Client: The target is a FLYWCH-type domain-containing protein from butterflies (Papilionoidea), possibly just one domain of it. Where does my nanobody sit on it?

Target: MNDDGEANFIPTRKGSMLLVHNGYAFRLKNKLAYGKKQWYCTSRMKTGCHVDVTTVIHRHQNIVNRVRNTHNHPPPGFYRRTDGSFKIV

Starting nanobody: EVQLVESGGGLVQPGGSLRLSCAASGRISSSQFVAWFRQAPGQEREFVAGISWSGGLTLYADSVRGRFTNSRDNSKNTLYLQMNSLRAEDTAVYYCAADNGSDEAIGTRTSDFAYWGQGTLVTVSS

The predicted pose of the binder on its target:
Amino acid sequence: MNDDGEANFIPTRKGSMLLVHNGYAFRLKNKLAYGKKQWYCTSRMKTGCHVDVTTVIHRHQNIVNRVRNTHNHPPPGFYRRTDGSFKIV
Amino acid sequence: EVQLVESGGGLVQPGGSLRLSCAASGRISSSQFVAWFRQAPGQEREFVAGISWSGGLTLYADSVRGRFTNSRDNSKNTLYLQMNSLRAEDTAVYYCAADNGSDEAIGTRTSDFAYWGQGTLVTVSS
């Protein structure tokens, strides 16, 4: 069973990180006060997916605080490249 | 502390299938990432597939894309690797491993993993 607030982070080729929650990937959009962050689904441009996620810091861990909207696509696959970064298909 | 024991290895013909199991004793926390590595003779261990223990993230090496499926059963404290369409280059000792459950980015190098099983041999040969 998935954790309601689970947040995992994977590196991209550009040195930034993506958030993974319930099998979906999100790119950082806004940094807010007190460590709160807003993340947009990586499929926003491809499928018009407008899901966003807000994370907060709780007990020194990032957790998902809120998910808005519903994905219009299935969860992507995550595949490791030789350099240790991931591609999302 | 967690202890990991792999099973399910054996001899199989090319194109065949095997299912590997990794039984954990002790607690695996939902923040831990648990993975399969493999090591062919004369080569370094390489990442094959991994899953966050919560089930929210599943990763595969590109070389096994579409052929291997990783899963876990929290009630049995067990990680599975279903290997289909096996090829001679899949011959290796397969290891189960777990990290320490950091909230940093997930790592897939051997140095990122603290706990290791002793391995199970898979041989793909005619």
């Amino acid at each position: 069973m998935n954790d309601d607030g689970e947040a995992n982070f994977i590196p991209t080729r550009k040195g930034s990180m993506l958030l993974v929650h319930n099998g979906y990937a999100f790119r950082l959009k806004n940094k807010l006060a007190y460590g709160k962050k807003q993340w947009y689904c990586t499929s926003r441009m491809k499928t018009g997916c407008h899901v966003d996620v807000t994370t907060v810091i709780h007990r020194h861990q990032n957790i998902v605080n809120r998910v808005r909207n519903t994905h219009n696509h299935p969860p992507p696959g995550f595949y490791r490249r030789t350099d240790g970064s991931f591609k999302i298909v | 502390e967690v202890q990991l024991v792999e099973s399910g290895g054996g001899l199989v013909q090319p194109g065949g299938s095997l299912r590997l199991s990794c039984a954990a004793s002790g607690r695996i926390s939902s923040s831990q990432f648990v993975a399969w590595f493999r090591q062919a003779p004369g080569q370094e261990r390489e990442f094959v597939a991994g899953i966050s223990w919560s089930g929210g993230l599943t990763l595969y090496a590109d070389s096994v894309r579409g052929r291997f499926t990783n899963s876990r059963d929290n009630s049995k404290n067990t990680l599975y690797l279903q290997m289909n369409s096996l090829r001679a280059e899949d011959t290796a000792v397969y290891y189960c491993a777990a990290d320490n459950g950091s909230d940093e980015a997930i790592g897939t190098r051997t140095s990122d993993f603290a706990y290791w099983g002793q391995g199970t041999l898979v041989t793909v040969s005619s």

Consultant: The modelled site consists mostly of strands, with a few adjoining loops. All structures and outcomes here are computed predictions, not measurements, and real binding may differ. Numbering runs sequentially along each chain, and every mutation is in the binder.

Client: Is binding lower or higher after Ser54Pro, in CDR2?

Consultant: Neither; it is predicted to be essentially the same. Proline gives up serine's hydrogen bond to target Glu6, and the pose shifts, bringing binder Ser31 against target Thr82. That bond seems dispensable or compensated for. The starting design remains the parent sequence, the best so far.

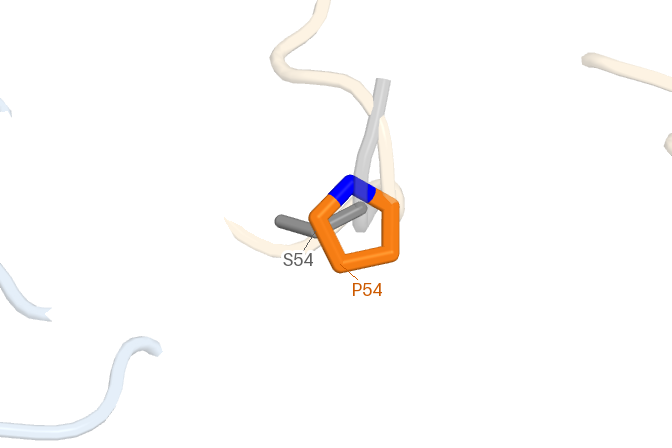
Ser54Pro, with the old binder overlaid on the new pose, the old side chain gray and the new orange; target residues, otherwise blue, are too distant to appear. The close-ups each come from a single predicted structure, whose polar contacts are dashed; the text follows the consensus of the predictions, so the two can differ.

Client: Does binding survive Ser30Met, in CDR1, intact?

Consultant: No, it is predicted to weaken. Serine only grazes target Asp3 and Glu6, and with methionine the binder cannot be placed reliably. Such faint contacts don't explain the loss.

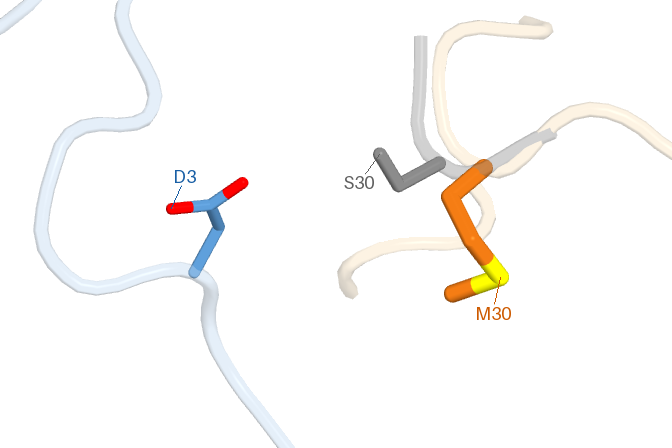
Ser30Met overlaid on the earlier pose, near target Asp3.

Client: What happens to binding in the Asp103Arg variant, in CDR3?

Consultant: It is expected to rise sharply. Aspartate rests against target Gln61, whereas arginine has no lasting partner, and binder Leu59 gains contact with target Tyr79. The changed charge may help, but the contacts don't account for so large a gain. This becomes the parent sequence.

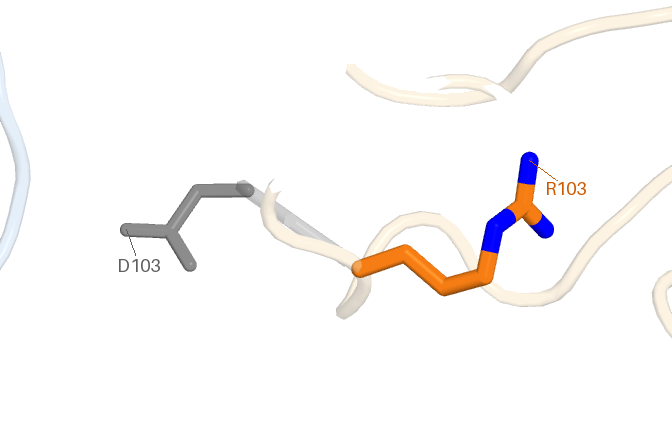
Asp103Arg, with the old binder overlaid on the new pose and no target residue near enough to show.

Client: Is binding lower or higher after Ile106Phe, in CDR3?

Consultant: Lower, by prediction. The backbone hydrogen bond to target Phe9 persists, but packing moves from target Ile10 to Asn8. Among other rearrangements, binder Gly56 loses its bond to target Gly23, and binder Leu57 leaves target Phe78. The larger ring may unsettle CDR2.

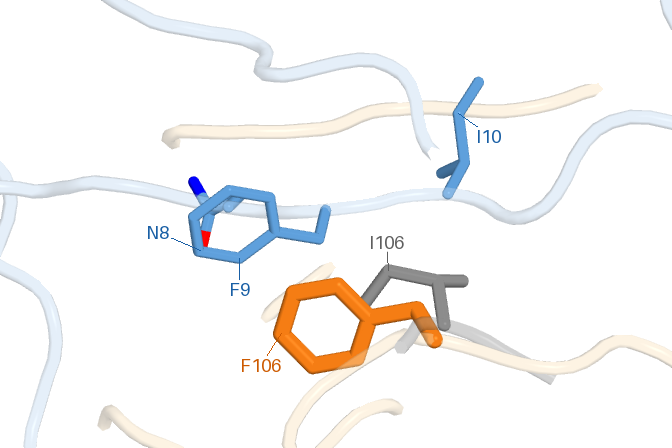
Ile106Phe with target Asn8, Phe9 and Ile10.

Client: Does binding survive Leu57Ile, in CDR2?

Consultant: No, predicted binding weakens greatly. Leucine nestles against target Val20 and Phe78, while the variant has no dependable pose. Isoleucine is just as hydrophobic but branches nearer the backbone, so shape probably matters here.

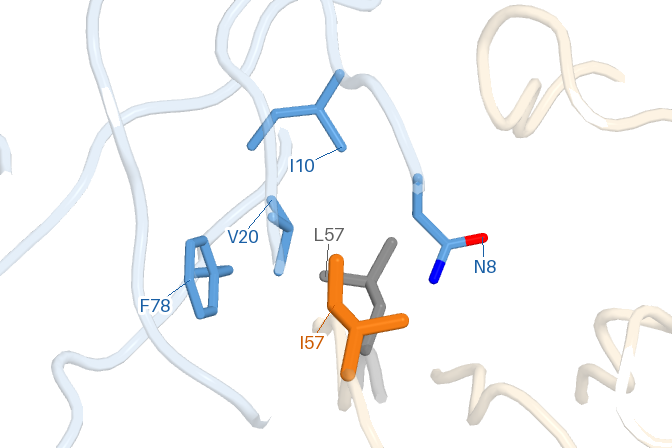
Leu57Ile with target Asn8, Ile10, Val20 and Phe78.

Client: What happens with Ala105Val, in CDR3?

Consultant: Binding is expected to stay put. Both residues touch target Met17. Binder Glu104 gains a backbone hydrogen bond to target Phe9, but some packing on target Ile10, Phe78 and Tyr79 disappears, perhaps cancelling the benefit. The parent sequence keeps alanine.

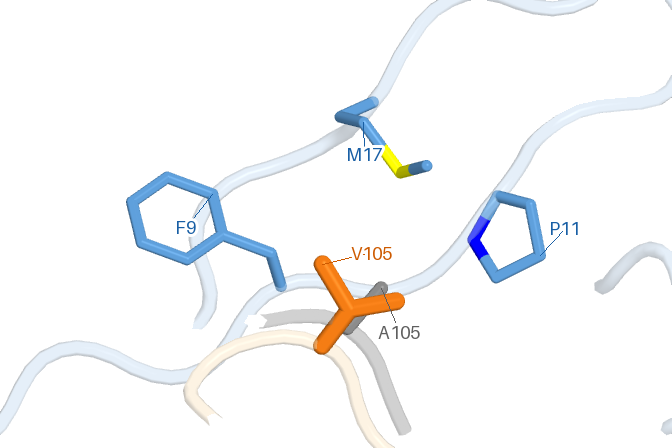
Ala105Val with target Phe9, Pro11 and Met17.

Client: Is binding lower or higher after Gly56Gln, in CDR2?

Consultant: Neither; the prediction is about the same. Glutamine retains the backbone bond to target Gly23, adds hydrogen bonds to target Asp3 and Asn22, and touches target Glu6. Taking polar groups out of water may cost as much as those bonds return. Glycine stays.

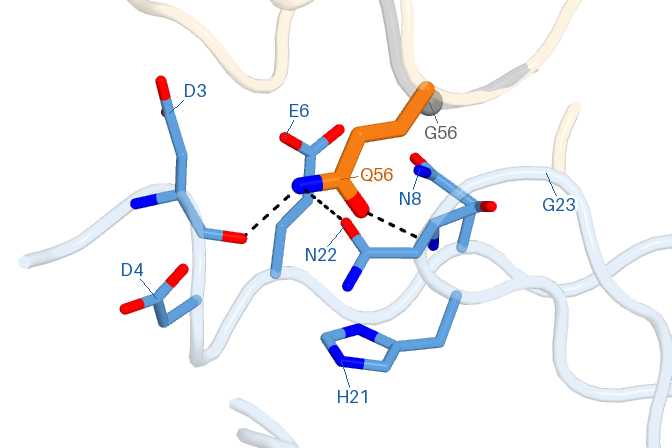
Gly56Gln among target residues including Asp3, Glu6, Asn22 and Gly23.

Client: Does binding come through Thr108Ile, in CDR3, intact?

Consultant: No, it is predicted to weaken severely. Threonine hydrogen-bonds to target Arg80 and lies against both it and target Phe86. Isoleucine, bulkier and lacking a hydroxyl, yields no trustworthy placement; either difference could be responsible.

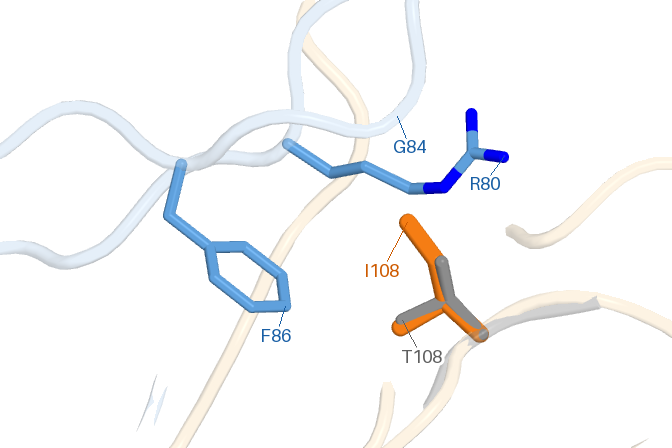
Thr108Ile overlaid on the earlier pose, with target Arg80, Gly84 and Phe86.

Client: What happens in the Leu57Lys variant?

Consultant: Predicted binding drops steeply, and the docking becomes uncertain. A charged, flexible lysine presumably suits the nonpolar patch of target Val20 and Phe78 much less than leucine does.

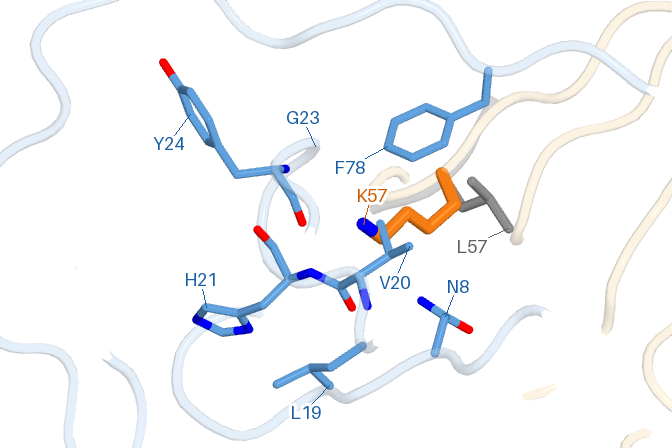
Leu57Lys overlaid on the earlier pose, with target residues including Asn8, Val20 and Phe78.

Client: Is binding lower or higher after Thr108Val?

Consultant: Much lower in the prediction, with no reliable pose. Valine nearly matches threonine's shape but has a methyl in place of the hydroxyl. That points to the hydrogen bond with target Arg80, more than size, as the important feature.

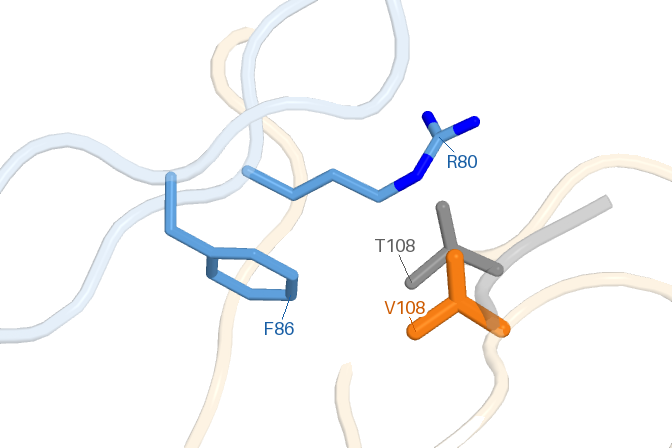
Thr108Val with target Arg80 and Phe86.

Client: Does binding survive Ala105Gly intact?

Consultant: No, it is expected to weaken greatly. Alanine's contact with target Met17 goes, glycine merely brushes target Phe9, and binder Ile106 leaves target Ile10. Since valine is tolerated, a small side chain probably serves to fill space or steady the loop.

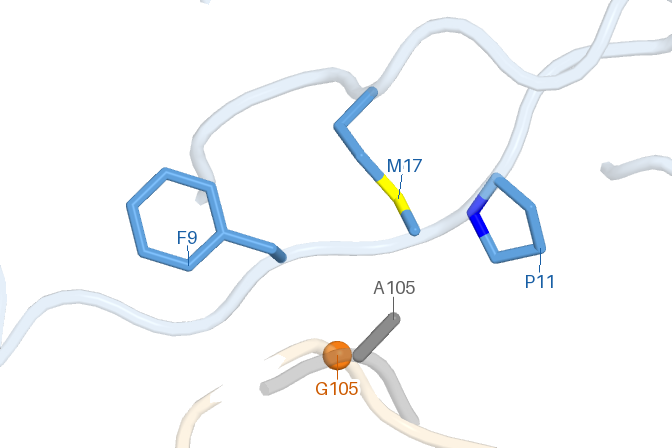
Ala105Gly with target Phe9, Pro11 and Met17.

Client: What happens in the Ser54Arg variant?

Consultant: Binding is predicted to go up. Serine's hydrogen bond to target Glu6 is lost, but arginine still lies against that residue and forms a salt bridge with target Asp4. A long, positive side chain appears to suit this acidic loop. Arg54 joins Arg103 in the parent sequence.

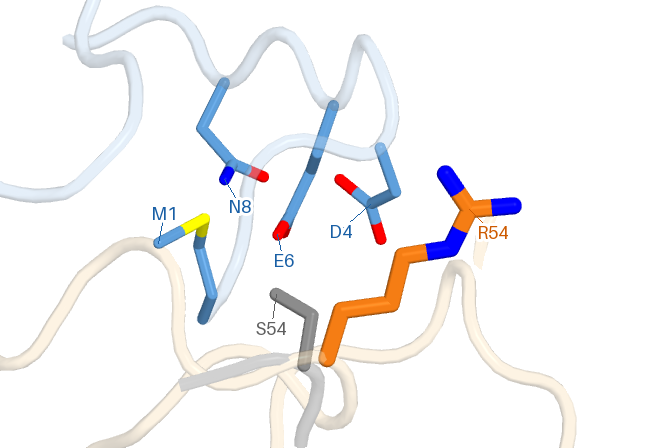
Ser54Arg with target Met1, Asp4, Glu6 and Asn8.

Client: Is binding lower or higher after Ser52Asn, in CDR2?

Consultant: Far lower, as modelled. Both residues hydrogen-bond to target Glu6, though binder Leu59 loses touch with target Tyr79. Asparagine's extra bulk might nudge the loop, but the contacts leave the size of the drop unexplained.

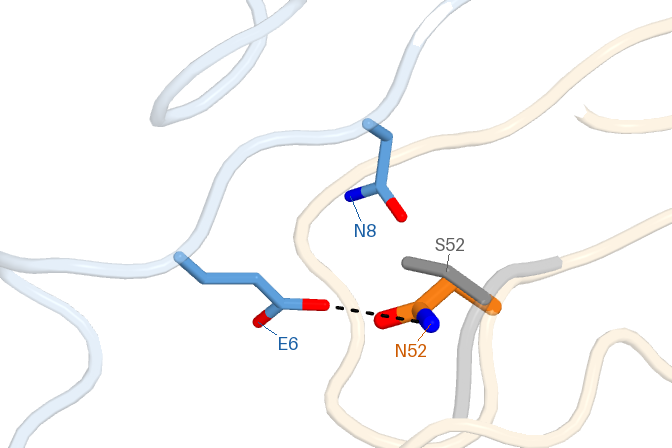
Ser52Asn with target Glu6 and Asn8.

Client: Does binding survive Leu57Ile now that the parent sequence carries Arg54?

Consultant: No, predicted binding again weakens greatly. This time there is a pose to read: isoleucine keeps leucine's contacts with target Asn8 and Val20 but misses Phe78. Nearby packing on target Tyr79 and Ile10 also slips, supporting the idea that leucine's shape matters.

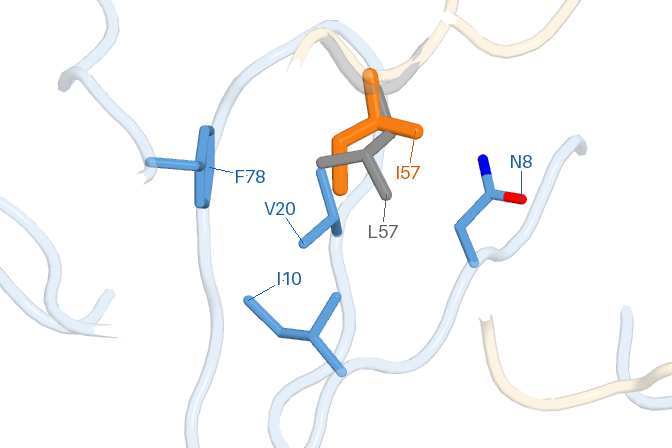
Leu57Ile in the Arg54 binder, with target Asn8, Ile10, Val20 and Phe78.

Client: What happens with Leu57Ser?

Consultant: Binding is expected to fall sharply, and no convincing complex emerges. Serine is probably too short and polar to span target Asn8, Val20 and Phe78 as leucine does.

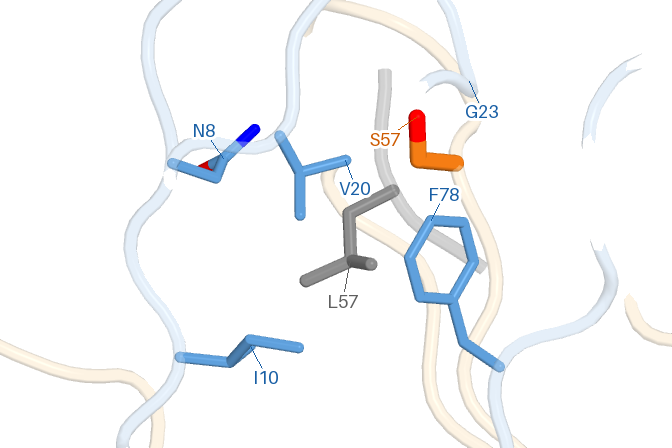
Leu57Ser overlaid on the earlier pose, with target residues including Asn8, Val20 and Phe78.

Client: Is binding lower or higher after Leu59Ile, in CDR2?

Consultant: Higher, by prediction. Both side chains meet target Phe78, Tyr79 and Phe86, so the partners alone don't explain it. Isoleucine favors an extended backbone and may steady the stretch where binder Tyr60 pairs with the target's strand. Ile59 enters the parent sequence.

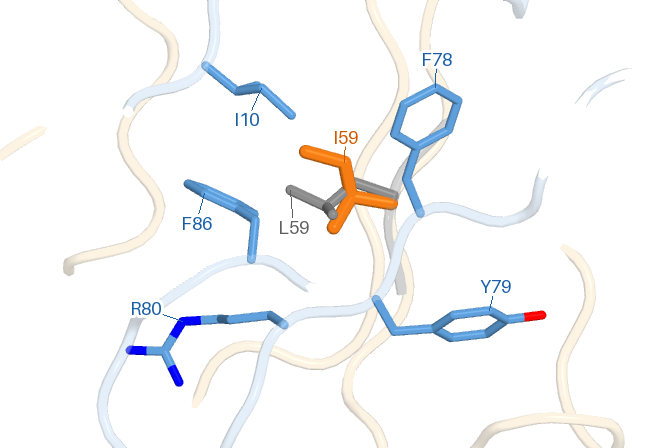
Leu59Ile with target Ile10, Phe78, Tyr79, Arg80 and Phe86.

Client: Does binding survive Thr108Tyr intact?

Consultant: No, modelled binding weakens severely. Tyrosine still touches target Arg80 but loses the hydrogen bond to it and the contact with target Phe86. Its hydroxyl presumably sits too far out to replace threonine's. A new contact between binder Arg54 and target Asn2 doesn't make up the difference.

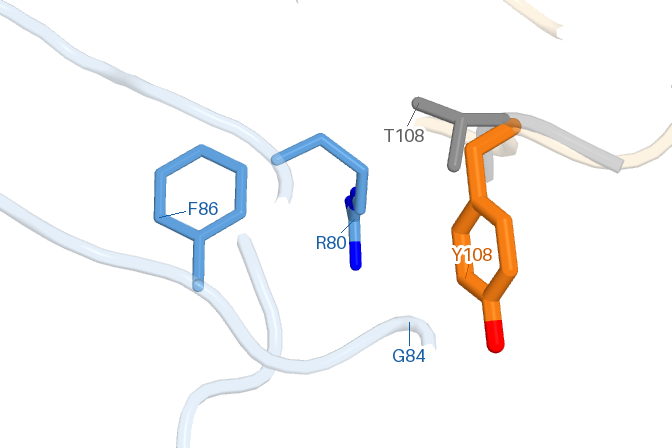
Thr108Tyr with target Arg80, Gly84 and Phe86.

Client: Which design comes out best overall?

Consultant: Ser54Arg+Leu59Ile+Asp103Arg, which has a confidently modelled interface and is predicted to bind far better than the starting nanobody.

Final sequence: EVQLVESGGGLVQPGGSLRLSCAASGRISSSQFVAWFRQAPGQEREFVAGISWRGGLTIYADSVRGRFTNSRDNSKNTLYLQMNSLRAEDTAVYYCAADNGSREAIGTRTSDFAYWGQGTLVTVSS

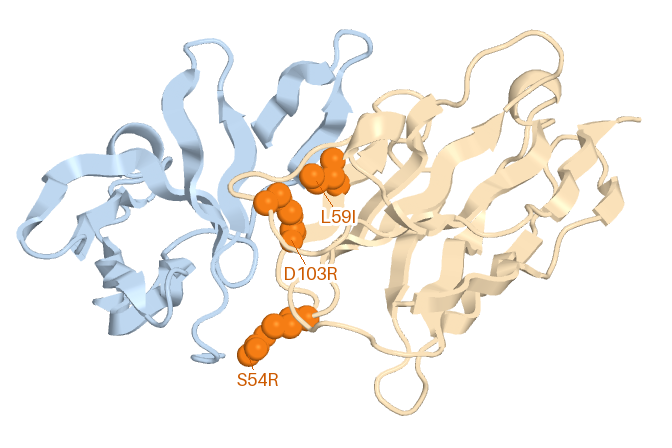
The whole final complex, with the target pale blue, the binder pale orange and the side chains of Ser54Arg+Leu59Ile+Asp103Arg as orange spheres.

Client: So what does this target want from a binder?

Consultant: The predictions favor backbone pairing surrounded by closely fitted nonpolar side chains. Binder Tyr60 and Asp62, both in the framework, pair with the target strand running from Phe78 to Arg80. Binder Ile106 pairs with target Phe9, and binder Gly56 with target Gly23. Framework residues Phe47 and Arg65 add packing, though no variant tests the framework.

Around those bonds, the favored binder has leucine at 57 to reach target Val20 and Phe78, and isoleucine at 59 against the target's aromatic cluster. The same leucine-to-isoleucine swap has opposite predicted effects at these two positions, so each needs judging separately. Alanine or valine suits binder position 105, against target Met17, and isoleucine is preferred to phenylalanine at 106.

Among the binder's polar residues, the predictions favor Thr108 for its bond to target Arg80, a compact Ser52 beside target Glu6, and Arg54 facing target Asp4. Arg103 is strongly favored over aspartate despite having no steady partner.

Client: And what should I avoid?

Consultant: In the binder, the predictions argue against replacing Leu57 or Thr108, even with close lookalikes, and against glycine at 105, asparagine at 52, phenylalanine at 106 and methionine at 30. Extra hydrogen bonds, as with glutamine at 56, need not improve predicted binding.